# Mutating a minibinder against oyster ADP-ribosylation factor-like protein 11

The target is ADP-ribosylation factor-like protein 11 from Ostreidae.

Target sequence: MGGTCSGASVKGLPKKILIVGNSGAGKTHLLYSWLLGRGDLDPVPTDSFNVERVTSDGGVYMMWDLCGRMDFRLKRRQFFHGTDGVVYVIDPSSDADDAVKDLITVATDRDLSVVPFLILISQRQDVKTDWIVKVQTALKTHKSSTHIMDVDIINQKSIANALSQLDKMFTPANGLHS

Starting minibinder: MRNRPLTPEEKYRYIRAFQEDLSEQGFDQGRFFLLERVVSIIHDAENLDELFARMREFYEEHGLPFPEELAQ

All structures and binding effects here are model predictions, and experiments might show something different.

## 1. p.Glu9Ser/p.Arg16Leu/p.Glu36Ser/p.Ser40Pro

The starting design is the first template. In its helix 1, Glu9 forms a salt bridge with target Arg38, and Arg16 hydrogen-bonds to target Asn50. In helix 2, Glu36 lies against target Met62 and hydrogen-bonds to Trp64, while Ser40 grazes target Arg53 and Met62.

This candidate's affinity is estimated to be far lower than the template's. No reliable pose emerges. Removing these polar links and putting proline inside a helix could both contribute.

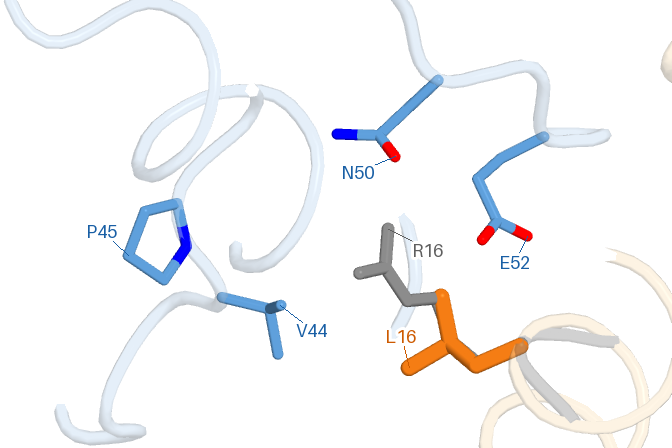
The p.Arg16Leu site, overlaid on the template's pose, with the old side chain gray, the new one orange and target Val44, Pro45, Asn50 and Glu52 blue. Here and below, any dashes link polar atoms that lie close in one sampled model; the text goes by what most predictions agree on, which may be fewer bonds.

## 2. p.Gln19Arg/p.His43Tyr

Binder Gln19 only brushes target Val51, and His43 rests on target Arg53.

With both mutations, predicted binding comes out weaker than the template's. Arg19 bonds to the backbone of target Phe49, and Tyr43 adds contacts with target Leu35 and Glu52. However, binder Arg16 loses its bond to target Asn50, which may outweigh these gains.

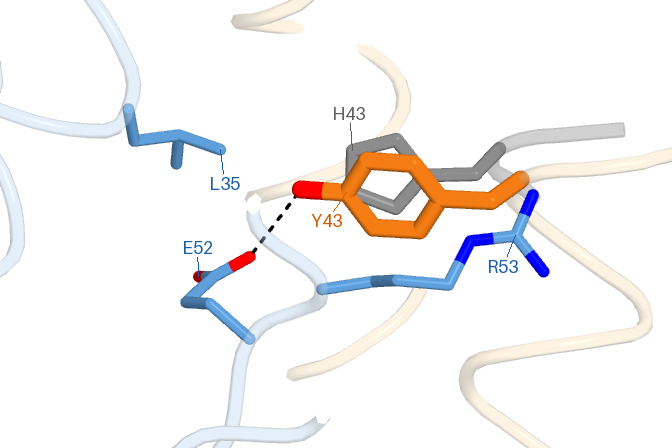
p.His43Tyr beside target Leu35, Glu52 and Arg53.

## 3. p.Tyr12Ala/p.Arg16Gln/p.Ser40Asp/p.Ile42Val

Binder Tyr12 covers target Tyr32 and Leu35, and Arg16 bonds to target Asn50. Ser40 hardly reaches the target, and Ile42 has no lasting contact.

When these mutations enter the template, modelled binding is weakened. Asp40 gains a salt bridge with target Arg53, but Ala12 retains only target Tyr32, Gln16 makes just glancing contacts, and binder Phe32 leaves target Trp64. Losing the tyrosine ring is one plausible cost.

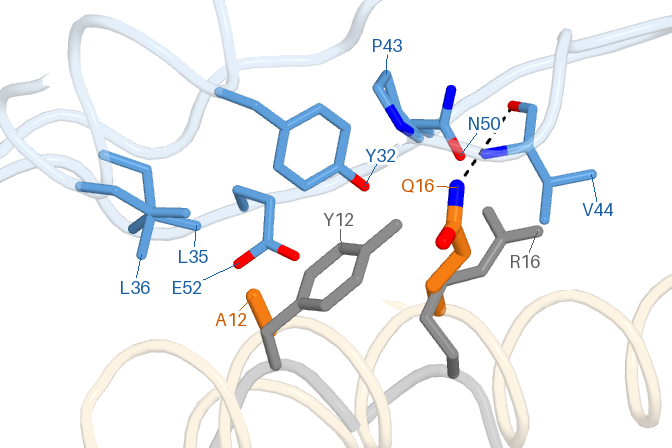
p.Tyr12Ala/p.Arg16Gln near target Tyr32, Leu35, Val44 and Asn50.

## 4. p.Gly26Val/p.Leu35Met

Binder Gly26, in helix 1, makes no stable contact. Leu35, in helix 2, leans on target Phe49.

The candidate's estimated affinity is higher than the template's. Val26 meets target Phe49 and Phe79, Met35 spans target Phe49, Val51 and Trp64, and binder Phe27 settles against target Ser48 and Phe49. The pair probably buries more of this largely aromatic patch. This candidate becomes the template.

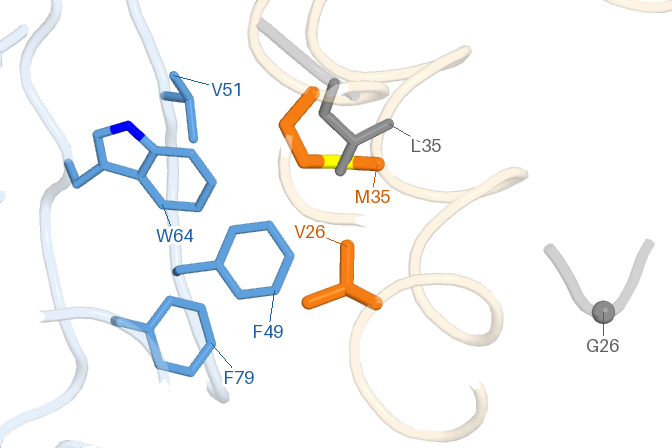
p.Gly26Val/p.Leu35Met with target Phe49, Val51, Trp64 and Phe79.

## 5. p.Arg16Gln/p.Ser40Asp

Binder Arg16 now lies against target Tyr32 and bonds to the Val44 backbone. Ser40 skims target Arg53.

With this pair, computed binding comes out stronger than the template's. Gln16 hydrogen-bonds to target Tyr32, Asp40 forms a salt bridge with target Arg53, and binder Tyr12 gains target Leu36. Both mutations appeared in candidate 3, so that setback probably reflects their companions or the earlier template. Both are carried forward.

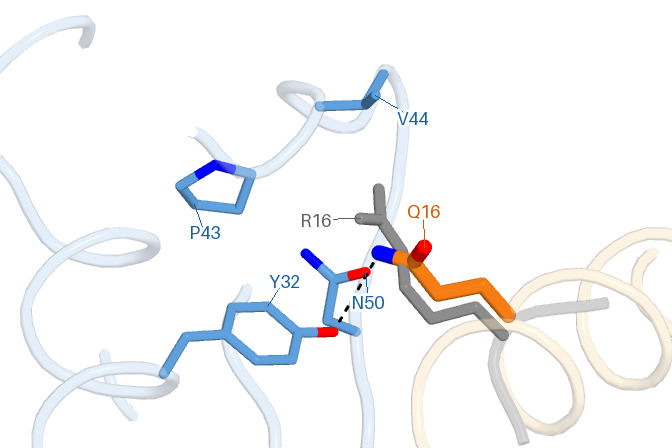
p.Arg16Gln among target Tyr32, Pro43, Val44 and Asn50.

## 6. p.Tyr12Arg/p.Gln19Asp

Binder Tyr12 sits against target Tyr32 and Leu36, while Gln19 hydrogen-bonds to the backbone of target Val51.

Introducing these mutations weakens predicted binding. The pose shifts: Arg12 lies along target Tyr32, Leu41 and Val44, Asp19 only grazes target Phe49, and binder Glu9 loses its salt bridge. Aspartate is shorter than glutamine and lacks its hydrogen-bond donor, which may explain the missing backbone bond.

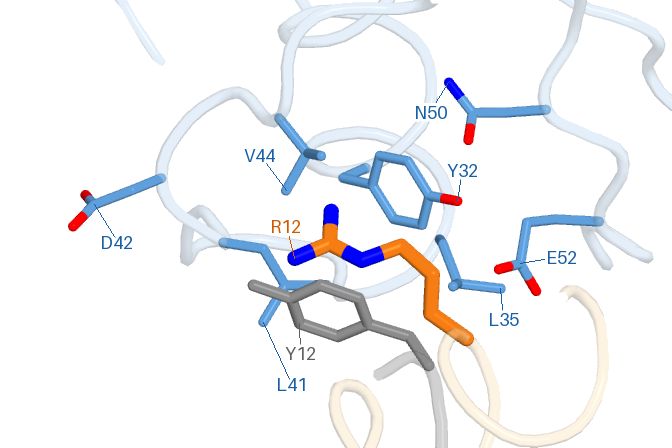
p.Tyr12Arg near target Tyr32, Leu41 and Val44.

## 7. p.Val26Gln/p.Met35Tyr

Binder Val26 touches target Phe49 and Phe79, and Met35 touches target Phe49, Val51 and Trp64.

Affinity is estimated to be lower than the template's. Gln26 finds no steady partner, Tyr35 misses target Val51, and binder Phe27 loses target Phe49 and Phe72. A polar amide and a rigid ring probably fit this hydrophobic surface less well.

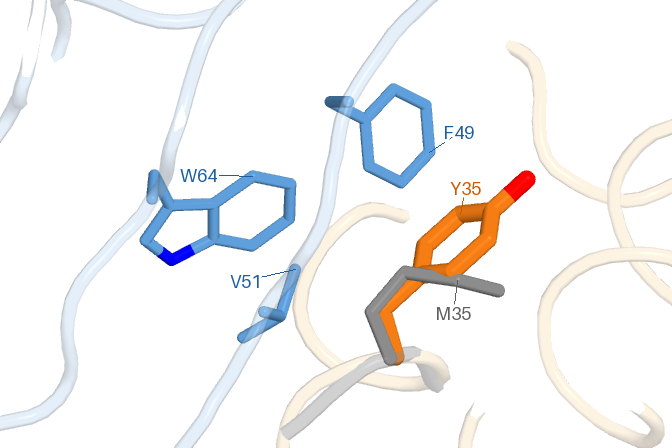
p.Met35Tyr against target Phe49, Val51 and Trp64.

## 8. p.Val26Thr/p.Phe27Tyr/p.Met35Tyr/p.Asp40Gln

Binder Val26 and Met35 flank target Phe49, and Phe27 contacts target Ser48, Phe49, Phe72, Lys75 and Phe79. Asp40 pairs with target Arg53.

With these mutations, modelled binding comes out much weaker than the template's. Thr26 and Tyr27 both disengage, Tyr35 keeps only target Phe49, and Gln40 reduces the salt bridge to a hydrogen bond. Hydroxyl groups are costly to bury without partners, which may contribute.

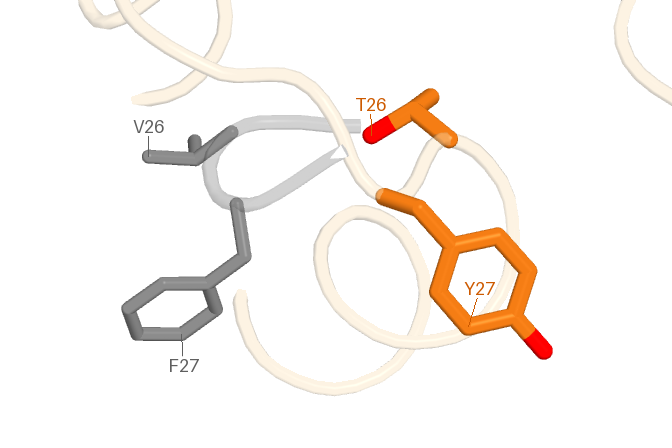
p.Val26Thr/p.Phe27Tyr, with the old binder overlaid on the new pose and no target residue close enough to draw.

## 9. p.Phe32Ile/p.Glu36Tyr

In helix 2, binder Phe32 rests on target Trp64, Gln78 and Phe79. Glu36 contacts target Met62 and bonds to Trp64.

When the pair is introduced, computed binding is greatly weakened. Ile32 keeps only target Trp64. Tyr36 preserves the hydrogen bond and adds target Val51, but binder Val39, His43 and Asp44 all lose target Arg53. The bulkier residue at 36 may displace that end of the helix.

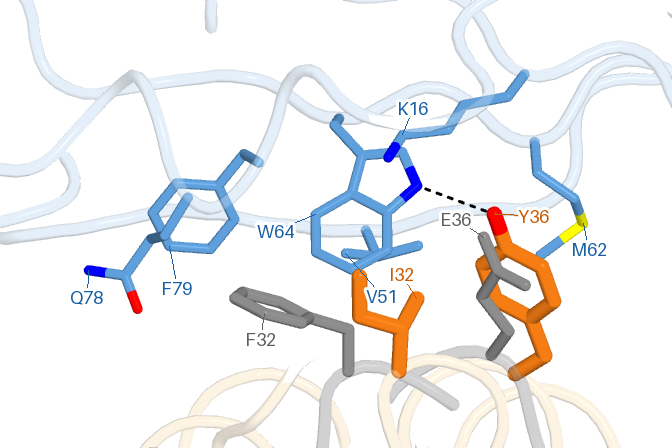
p.Phe32Ile/p.Glu36Tyr near target Val51, Met62, Trp64, Gln78 and Phe79.

## 10. p.Glu9Ser/p.Ile15His

Binder Glu9 forms a salt bridge with target Arg38, and Ile15 lies against target Glu52.

The candidate's affinity is estimated to be far below the template's. Ser9 only skims target Leu41, while His15 hydrogen-bonds to target Glu52 and the Val51 backbone. Binder Gln19 loses its own bond to that backbone, and Val26 leaves target Phe79. The new bonds apparently fail to repay these losses.

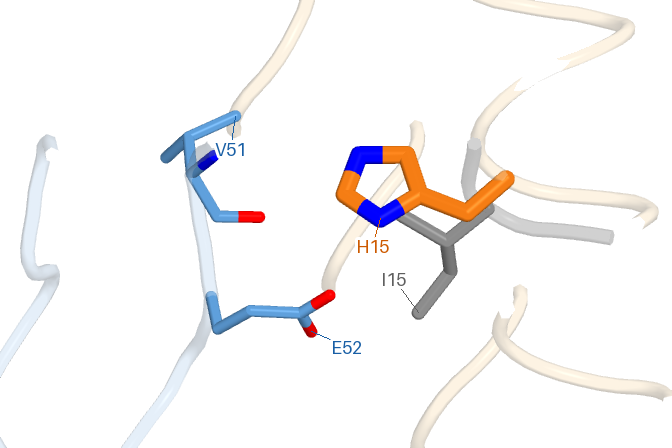
p.Ile15His beside target Val51 and Glu52.

## 11. p.Tyr12Glu/p.Ile15Gln/p.Phe27Ile/p.Val39Leu

Binder Tyr12 contacts target Tyr32 and Leu36, Ile15 meets target Glu52, and Phe27 sits in the aromatic patch. Val39 nestles among target Val51, Glu52, Arg53 and Met62.

With these mutations, predicted binding comes out far weaker than the template's. The complex has no dependable pose, so contacts cannot explain the result. Altering packing residues on both helices at once may be too disruptive.

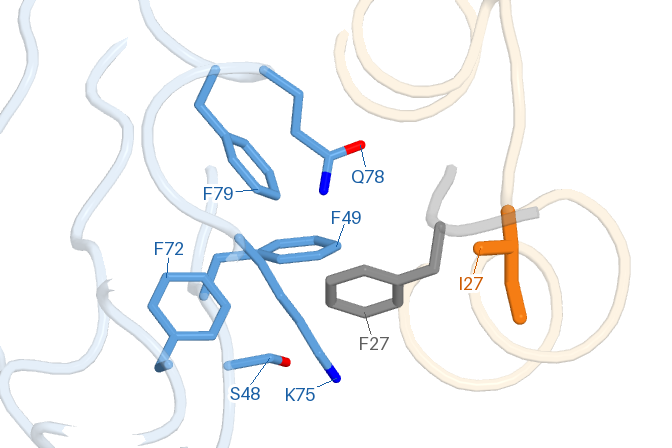
p.Phe27Ile, overlaid on the template's pose, near target Ser48, Phe49, Phe72, Lys75 and Phe79.

## 12. p.Glu9Asp/p.Phe32Tyr/p.Met35Gly/p.Glu36Val

Binder Glu9 pairs with target Arg38. Phe32, Met35 and Glu36 surround target Trp64, with Glu36 supplying a hydrogen bond.

Introducing this set weakens modelled binding. Asp9 keeps the salt bridge, and Tyr32 bonds to the backbone of target Gln78. However, Gly35 barely reaches the target, Val36 cannot hydrogen-bond through its side chain, and binder Glu20 approaches the like-charged target Asp47. Any of these could be costly.

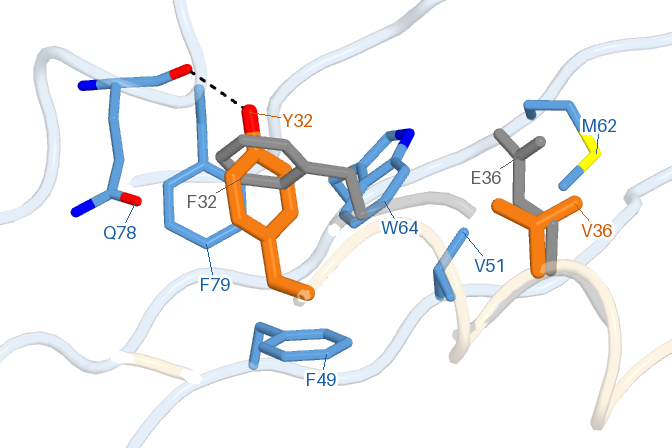
p.Phe32Tyr/p.Glu36Val, with the old binder overlaid on the new pose, near target Phe49, Met62, Trp64 and Gln78.

## 13. p.Gln19Met/p.Phe32Lys

Binder Gln19 bonds to the backbone of target Val51, and Phe32 touches target Trp64, Gln78 and Phe79.

Estimated affinity is much lower than the template's. Met19 contacts target Val51 without the hydrogen bond. Lys32 bonds to the backbone of target His81 but comes close to target Lys16. Charge repulsion and the lost bond at 19 are both plausible causes.

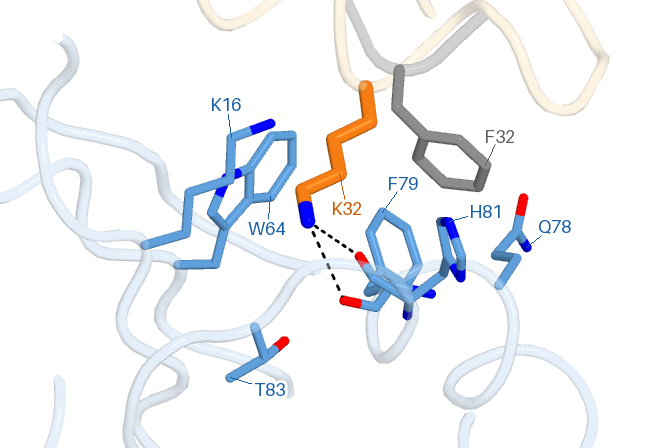
p.Phe32Lys near target Lys16, Trp64 and His81.

## 14. p.Phe32Asn/p.Glu36Trp

Binder Phe32 and Glu36 both contact target Trp64, along with target Gln78 and Phe79 for the former and Met62 for the latter.

With this pair, computed binding comes out far weaker than the template's. Asn32 bonds to target Lys16 and the His81 backbone, while Trp36 meets target Leu13, Pro14, Arg53 and Met62. The pose shifts and neither holds target Trp64. As in candidate 9, a large ring at 36 may be hard to accommodate.

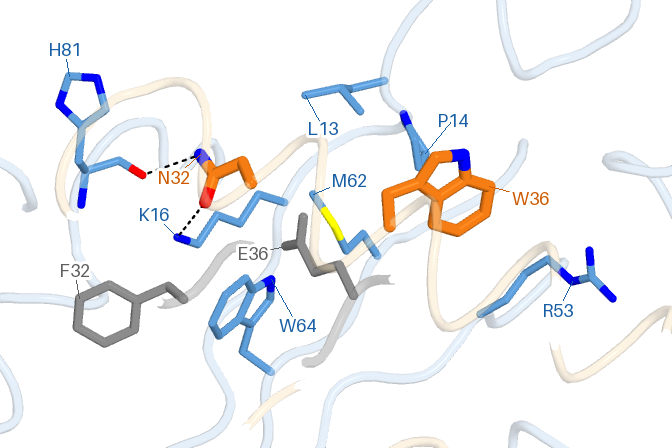
p.Phe32Asn/p.Glu36Trp among target Leu13, Pro14, Lys16, Met62, Trp64 and His81.

## 15. p.Gln19Ala/p.Leu34Val

Binder Gln19 bonds to the backbone of target Val51, whereas Leu34 has no lasting target contact.

When these mutations are introduced, predicted binding is weakened. Neither new residue engages the target, and binder Tyr12, Ile15 and Val26 each lose a contact. Gln19 may help position helix 1, although Val34 could also affect the binder's fold.

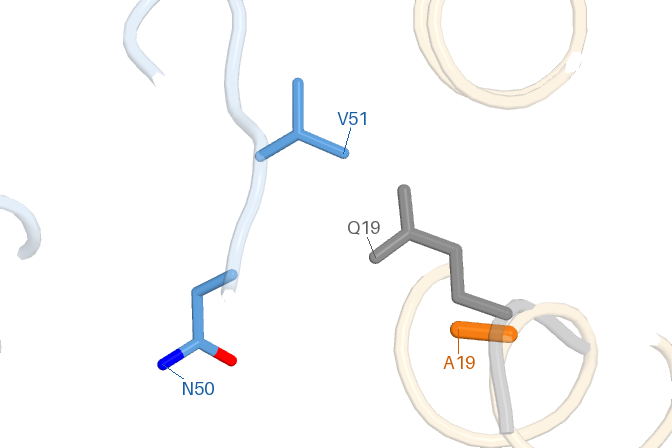
p.Gln19Ala near target Asn50 and Val51.

## 16. p.Arg2Leu/p.Pro8Leu/p.Phe27Leu/p.Phe32Gly

Binder Arg2, in a loop, has no stable contact, and Pro8 brushes target Leu36. Phe27 contacts target Ser48, Phe49, Phe72, Lys75 and Phe79, while Phe32 contacts target Trp64, Gln78 and Phe79.

The candidate's affinity is estimated to be higher than the template's. Leu2, Leu8 and Gly32 contribute little or no contact. Leu27 keeps most of its predecessor's partners, and its backbone bonds to target Gln78. Binder Gln19 gains bonds to target Asn50 and the Phe49 backbone, though Met35 loses target Val51 and Trp64. Removing two rings may let the binder seat differently, but no single mutation can be credited. All four are kept.

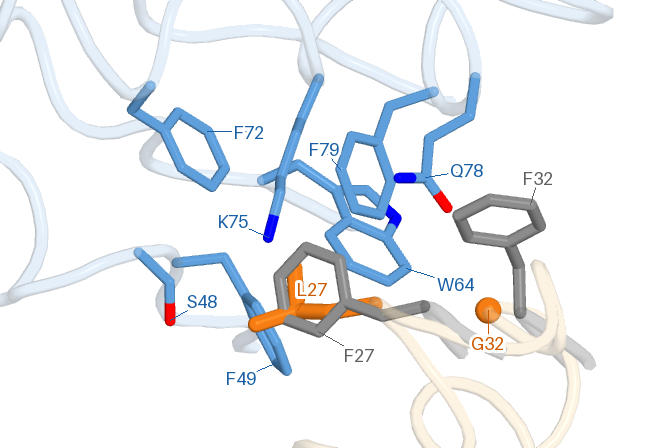
p.Phe27Leu/p.Phe32Gly with target Ser48, Phe49, Trp64, Phe72, Gln78 and Phe79.

## What the predictions favor

Candidate 16 is the best design overall. It combines its own mutations with those of candidates 4 and 5, and its predicted binding is far stronger than the starting design's, with a confidently modelled interface.

Final sequence: MLNRPLTLEEKYRYIQAFQEDLSEQVLDQGRGFLMERVVDIIHDAENLDELFARMREFYEEHGLPFPEELAQ

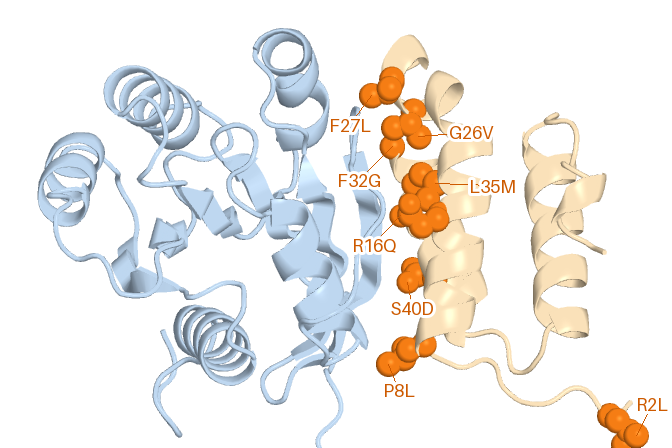
The final complex, with the target pale blue, the binder pale orange and side chains that differ from the start shown as orange spheres.

The predictions favor nonpolar side chains at binder positions 26, 27 and 35, here valine, leucine and methionine, over the target's aromatic patch around Phe49. Position 32 needs no ring in the final context.

Along the target strand running from Phe49 to Arg53, they favor binder Gln19 for hydrogen bonds, Ile15 and Val39 for packing, and His43 beside target Glu52 and Arg53. Acidic residues at binder 40 and 44 complement that arginine. Binder Glu36 supplies a hydrogen bond to target Trp64, while Tyr12 and Gln16 engage target Tyr32.

Most mutations come in groups, so the warnings are tentative. The predictions argue against polar side chains at binder 26 and 27, large rings at 35 and 36, positive charge near target Lys16, proline within helix 2, and replacing binder Tyr12 or Gln19.